# Reading the interface between a minibinder and papillomavirus E6

Target, protein E6: MAGLPTSISSLLSEFGWCIDDLFLVCVFCDELMSLEDCTHFENAVLSLIWKNGWPYGCCQRCCRRAGYYECSNFYQFSIFGHDLETLTGQTLLQLCIRCYQCLKKLTLDDKLGLLWNNEPFHNIKNRWKGRCTQCRNAWDALHST

Starting binder, 68 residues: QDEFDEYFDRLEEEVAKSSSGSIYSRVVRASSSASEAAQLEAFRELAERLGVNLTIDRGDAEFQRLLQ

Structure prediction before any mutation:
């Protein structure tokens, strides 16, 4: 069986739809995903889940809920970037790291932001997490001065 | 919560492929059936051998505030 689309863009391409025509439901809360939810889902490099031939995504609220759940239940330790590369034997570019707030897959710029701000990386259920620049900026905006 | 675990397992499938061969990945695989405490101890031993520093008390205060 050829693989089913795992991204919104590939799903839309297969049906010839624009994103405004998409009726995608969150797998966790069963609510219709907004345009913003779909945009985040695509930008975060998250994968569709297929149930009974129907695709489901994950809305932003449930991304944050899942992030909180993972951190609260499966946190193991934290480490800084120079030690992270030594521990894993991989460069930051090679490592797959997601934001623990929004689940976005970190870009190299996001990873460098953690180094510049001297923020640690966290090991959560053997997965690596670190705050992305967007979530850091949002936090800073709410807590400035 | 079982649904969150299943989702993350599917999402992180690609991570397993990209980390093959490292000492870290061997520790992960060797301790994958162990309790959380035993797995953390394996990482502490690896960190000591490599001369790197782990923070085990849930990170810094900023991390804790961001979970709220």
């Amino acid at each position: 069986m050829a693989g089913l689309p795992t991204s919104i863009s590939s799903l839309l391409s297969e049906f010839g739809w624009c994103i405004d025509d998409l009726f995608l439901v969150c797998v966790f809360c069963d609510e219709l995903m907004s345009l913003e939810d779909c945009t985040h889902f695509e930008n975060a490099v998250l994968s569709l889940i297929w149930k009974n031939g129907w695709p489901y995504g994950c809305c932003q609220r449930c991304c944050r809920r899942a992030g909180y759940y993972e951190c609260s239940n499966f946190y193991q330790f934290s480490i800084f970037g120079h030690d992270l590369e030594t521990l894993t034997g991989q460069t930051l570019l090679q490592l797959c790291i997601r934001c623990y707030q929004c689940l976005k897959k970190l870009t190299l710029d996001d990873k460098l932001g953690l180094l510049w701000n001297n923020e640690p990386f966290h090991n959560i259920k053997n997965r690596w997490k670190g705050r992305c620049t967007q979530c850091r900026n949002a936090w800073d905006a709410l807590h400035s001065t | 919560q079982d649904e969150f675990d299943e989702y993350f397992d599917r999402l992180e499938e690609e991570v397993a492929k990209s980390s093959s061969g490292s000492i870290y990945s061997r520790v992960v695989r060797a301790s994958s059936s162990a309790s959380e405490a035993a797995q953390l101890e394996a990482f502490r031993e690896l960190a000591e051998r490599l001369g790197v520093n782990l923070t085990i008390d849930r990170g810094d205060a900023e991390f804790q505030r961001l979970l709220q």

The binder's first helix lies against target F28, I49, A66 and Y69, near the target's basic R98 and R127. Its middle helices and the following loop cover target F77, T86 and L87, and its fourth helix reaches target C71, Y75 and Y100. Every structure and outcome here is a computed prediction, with nothing measured at the bench.

Edits always name binder residues, and each design is built on and compared with the best so far, called the baseline.

## 1. L50Y

Q: Binder L50, in helix 3, rests against target T86 and L87. What happens with tyrosine there?

A: Predicted affinity falls, and no reliable pose emerges. A rigid ring with a hydroxyl may fit this spot less well than leucine does.

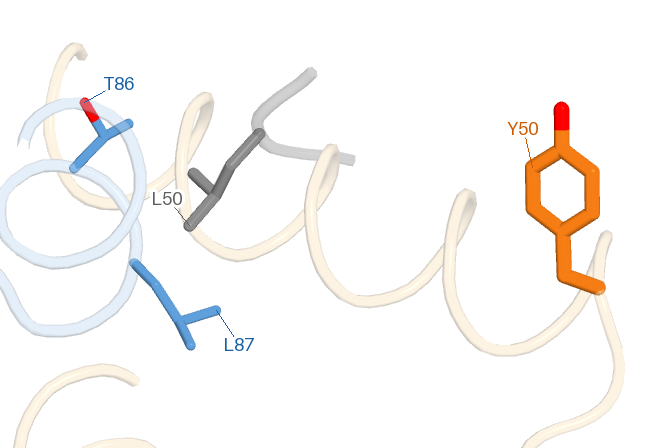
L50Y is overlaid on the baseline pose, with the old side chain gray, the new one orange, and target T86 and L87 blue. Dashes in these pictures mark polar contacts in a single prediction; the text counts only contacts that most of the models share.

## 2. D9E and L66Q

Q: Binder D9, in helix 1, forms a salt bridge with target R127, while L66, in helix 4, touches target Y100. How do glutamate and glutamine compare?

A: Computed binding is about the same, so the baseline stays. Binder E9 only grazes target K125 and R127. Binder Q66 hydrogen-bonds to target Y100, makes a backbone hydrogen bond with target Q101 and touches target R131, which loses its salt bridge to binder E62. Gains and losses may cancel.

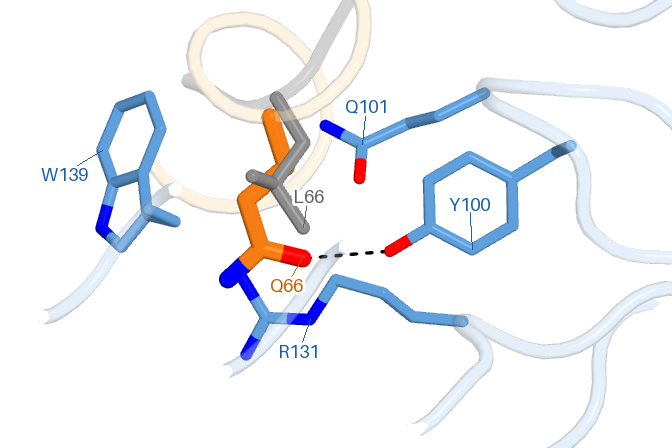
L66Q is shown with target Y100, Q101, R131 and W139.

## 3. F4A and F63Y

Q: In helix 1, F4 contacts target F28, R65, A66 and Y69; in helix 4, F63 meets target C71, Y75, Y100, H122 and I124. What if one ring is removed and the other gains a hydroxyl?

A: The design is predicted to bind worse, and its placement is uncertain. Lost nonpolar surface or a buried hydroxyl could each be responsible.

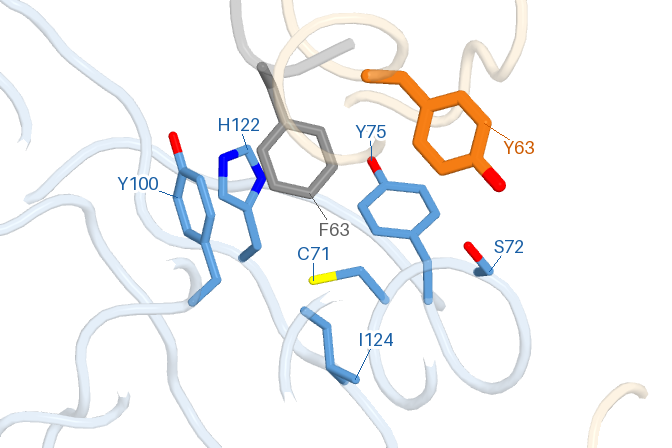
F63Y is overlaid on the baseline pose near target C71, Y75, Y100 and H122.

## 4. N53M and R65P

Q: Loop residue N53 makes a backbone hydrogen bond to target D83, and R65, in helix 4, leans on target W139. What do methionine and proline do?

A: Predicted affinity falls steeply, leaving no trustworthy pose. Proline lacks a backbone amide hydrogen and may disrupt the helix, although methionine could share the blame.

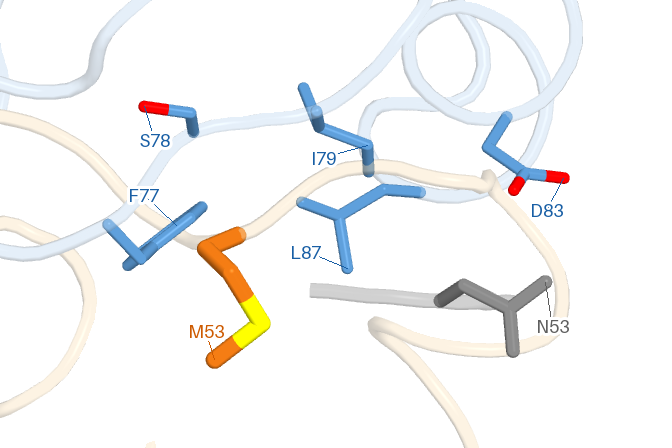
N53M is overlaid on the baseline pose near target I79, D83 and L87.

## 5. R10Y and E12R

Q: In helix 1, R10 touches target I49, while E12 pairs with target R98 and contacts target R127. How do a new ring and a reversed charge fare?

A: Computed binding goes down, and the new contacts cannot be read with confidence. Repulsion between binder R12 and the target's arginines is plausible, but tyrosine's part is unknown.

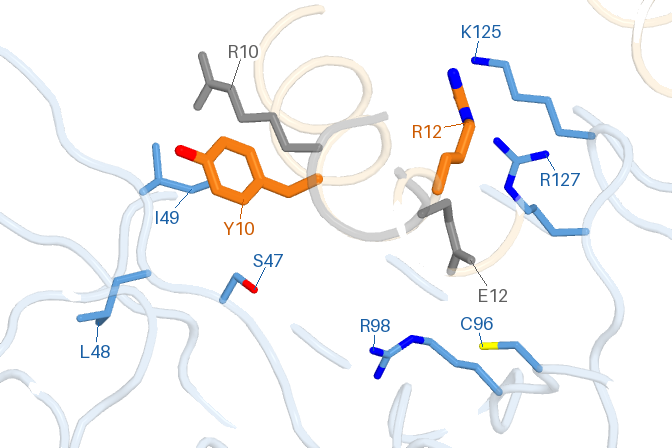
R10Y and E12R are shown with target I49, R98 and R127.

## 6. E3Q and A47R

Q: Binder E3, in helix 1, lies against target F28, and A47, in helix 3, just brushes target L87. What follows from neutralizing one and making the other arginine?

A: The pair is predicted to weaken binding greatly, with no dependable pose. A long, charged side chain may crowd target L87, though neither edit is tested alone.

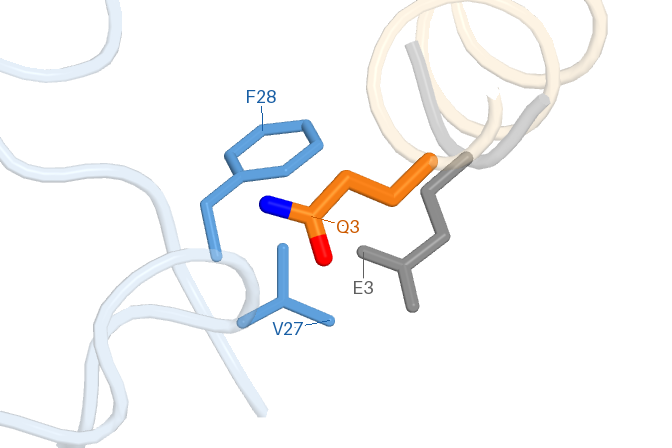
E3Q is shown with target V27 and F28.

## 7. Y24W

Q: Binder Y24, in helix 2, sits against target L87, T88 and W128 and hydrogen-bonds to target N123. What does a larger aromatic do?

A: This design is predicted to bind more weakly, and its pose is unresolved. Tryptophan probably cannot reproduce tyrosine's combination of fit and hydroxyl position.

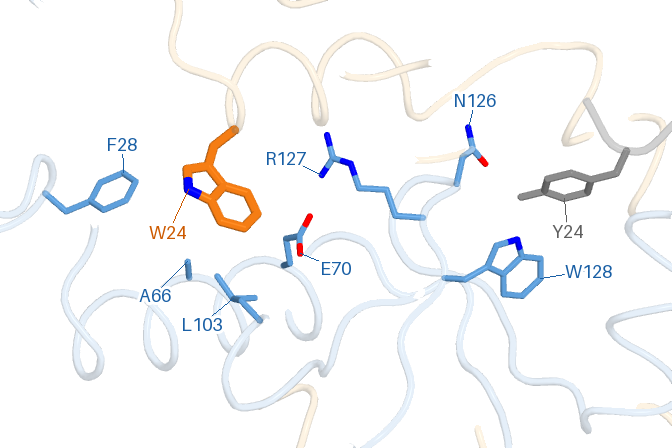
Y24W is overlaid on the baseline pose with target N126, R127 and W128.

## 8. Y24I and L50V

Q: Binder Y24 and L50 both touch target L87, among their other neighbours. What about smaller, beta-branched side chains at both?

A: Predicted affinity falls, with no clear placement. Like tryptophan, isoleucine lacks tyrosine's hydroxyl, and valine has less reach than leucine. Either difference might matter.

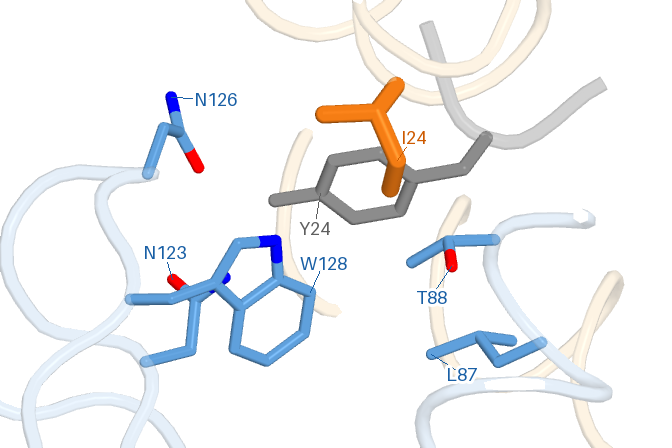
Y24I is shown with target L87, T88, N123 and W128.

## 9. S22Y and R58Y

Q: In the binder's loops, S22 skims target T88 and R58 rests on target Y75. What if both become tyrosine?

A: Computed binding goes down. The pose is too uncertain for contacts to explain why.

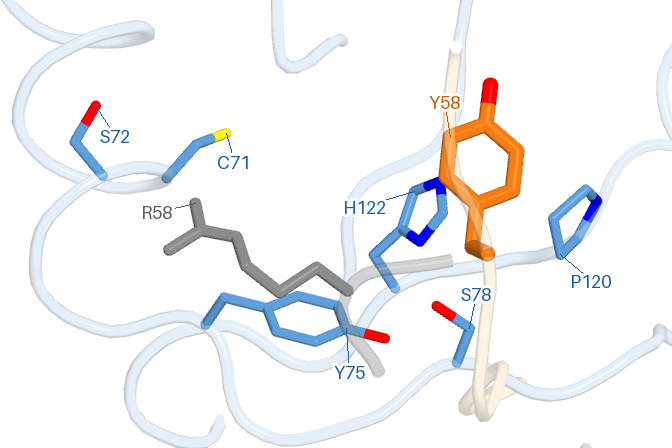
R58Y is overlaid on the baseline pose near target Y75, P120 and H122.

## 10. D57P

Q: Binder D57, in the loop before helix 4, makes only glancing contact with target Y75. What does proline do here?

A: The design is predicted to bind far more tightly and becomes the baseline. Binder P57 takes over from R58 against target Y75. Binder V52 gains target I79 and binder L67 gains target Y100 and H122, while binder E62 loses its salt bridge to target R131. Proline likely stiffens the loop while offering the tyrosine a nonpolar ring.

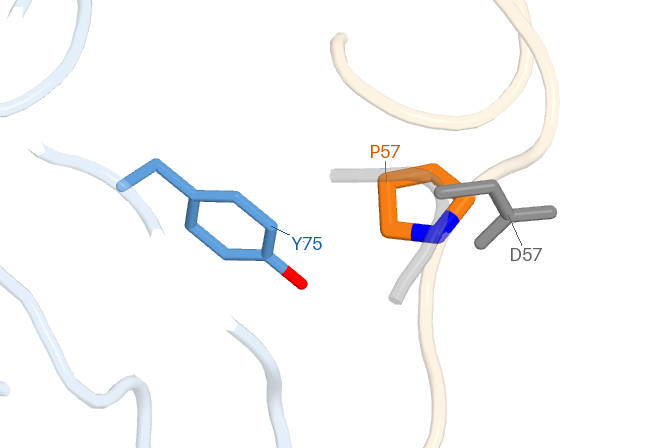
D57P is shown with target Y75.

## 11. F8L and E12M

Q: In helix 1, F8 now contacts target A66, E70 and L103, while E12 still pairs with target R98 and touches target R127. What comes of trading ring and charge for leucine and methionine?

A: Predicted affinity rises, and both edits join D57P in the baseline. Binder L8 meets target F28, A66, Y69 and E70, and binder M12 lies along target R98 and L103. Binder Y7 gains target V27 and K51, although some contacts at the binder's N terminus go and its D9 nears the like-charged target E70. Flexible nonpolar side chains may let the helix settle more snugly.

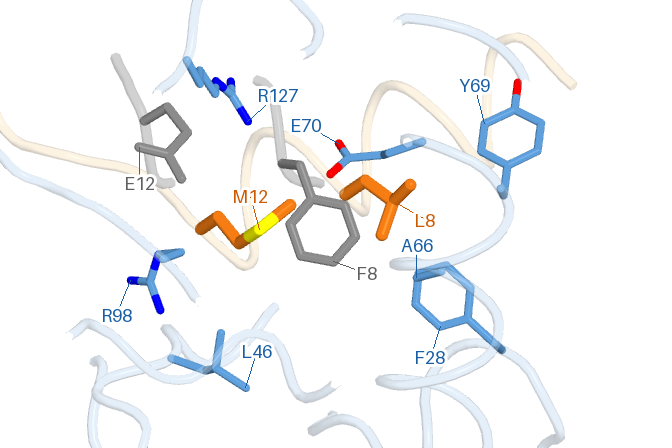
F8L and E12M are shown with target F28, A66, Y69, E70 and R98.

## 12. F43N and L66E

Q: Binder F43, in helix 3, covers target Q76 and F77, and binder L66 now makes a backbone hydrogen bond to target H122. How do polar replacements fare?

A: Computed binding goes down sharply, and no convincing pose remains. Since position 66 tolerates glutamine in design 2, losing the ring is a reasonable suspect, but the added charge could also hurt.

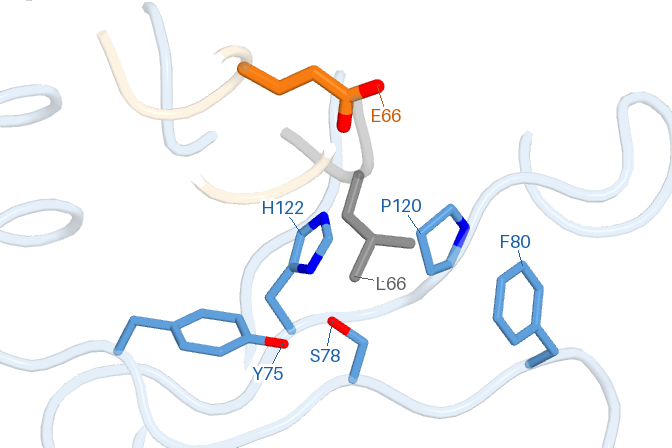
L66E is overlaid on the baseline pose near target Y75, P120 and H122.

## 13. V15F and V52A

Q: Of these binder loop valines, V15 has no lasting target contact, while V52 touches target D83, T86 and L87. What if the first grows and the second shrinks?

A: The design is predicted to bind far worse. Binder F15 finds no steady partner, and the pose shifts: binder positions 52 and 24 lose target L87, L8 loses target F28, and S19 loses target Q90. Alanine may leave a gap in the packing, though phenylalanine could contribute indirectly.

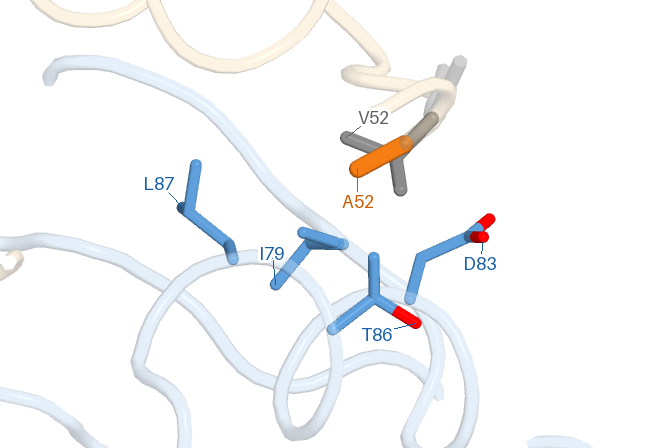
V52A is shown with target I79, D83, T86 and L87.

## 14. L67P

Q: Binder L67, just past helix 4, nestles among target C71, Y75, Y100 and H122. What does proline do here?

A: Predicted affinity falls a long way. Binder P67 merely grazes target R64, binder I56 loses target F77, and binder Q68 loses target W139. Proline is probably too short and constrained to fill leucine's place among the rings.

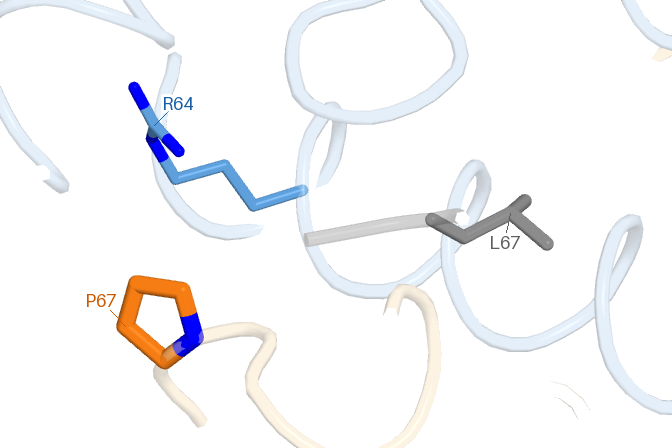
L67P is shown with target R64, the old binder overlaid on the new pose.

## 15. S19Q

Q: Binder S19, in the loop after helix 1, touches target Q90. What does a longer polar side chain change?

A: Computed binding holds roughly level, and the baseline stays. Binder Q19 keeps no steady target contact, suggesting that this one contributes little.

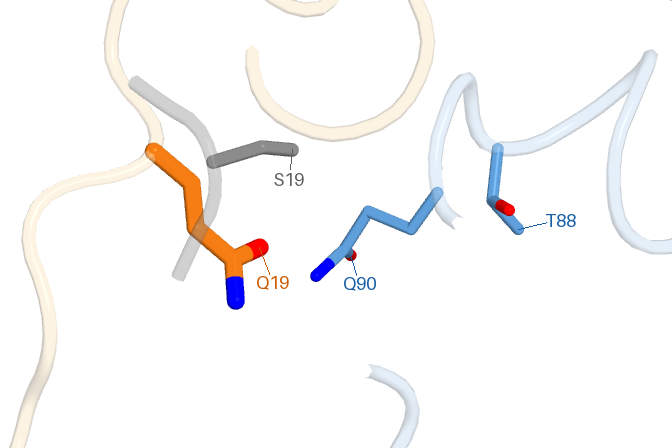
S19Q is shown with target T88 and Q90.

## 16. L8F

Q: Binder L8 contacts target F28, A66, Y69 and E70. What if phenylalanine returns while binder M12 stays?

A: The edit is predicted to weaken binding. Of those neighbours, the ring keeps only E70. Binder Y7 gains a hydrogen bond to target K51, but binder Y24 loses its bond to target N123. Leucine thus appears to fit better in this setting, while methionine's own contribution remains untested.

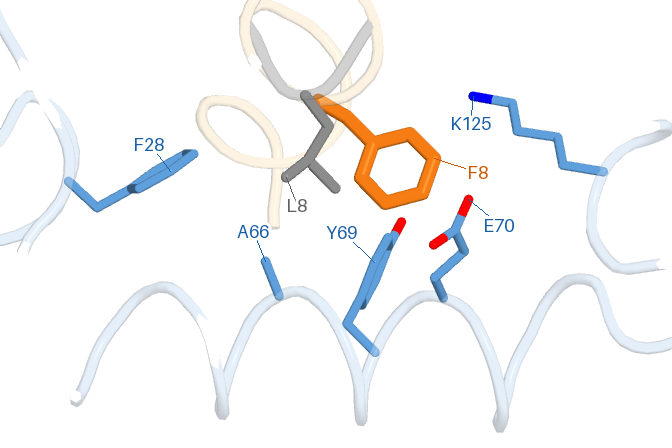
L8F is shown with target F28, A66, Y69 and E70.

## What the target wants

The best design carries F8L, E12M and D57P and is predicted to bind far better than the start, with a confidently modelled interface.

Final binder: QDEFDEYLDRLMEEVAKSSSGSIYSRVVRASSSASEAAQLEAFRELAERLGVNLTIPRGDAEFQRLLQ

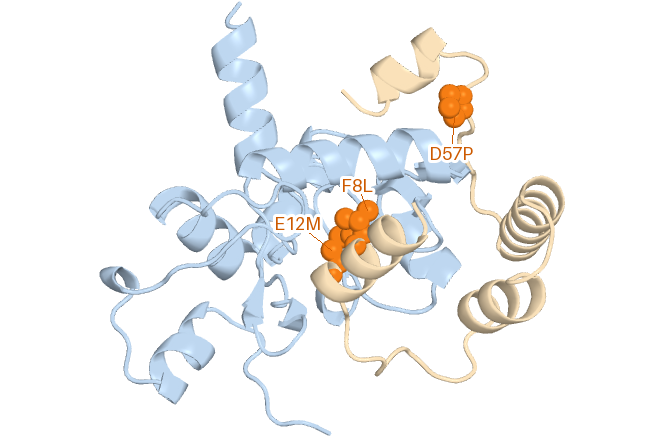
The final complex shows the target in pale blue, the binder in pale orange, and the F8L, E12M and D57P side chains as orange spheres.

The predictions favor well-fitted nonpolar side chains across the site. In helix 1, they prefer leucine to phenylalanine at position 8, facing target F28, A66 and Y69, in the company of binder F4 and M12. Around target L87, they favor binder Y24, with its hydrogen bond, and L50. Near target Y75, they favor proline at binder position 57 and leucine at 67. Binder F4, F43, V52 and F63 also look worth keeping, although that evidence comes only from paired edits.

Polar swaps at binder positions 9, 19 and 66 can be tolerated. The predictions argue against larger rings at 24 and 50 and proline at 67, and more tentatively against proline within helix 4 or positive charge facing target R98.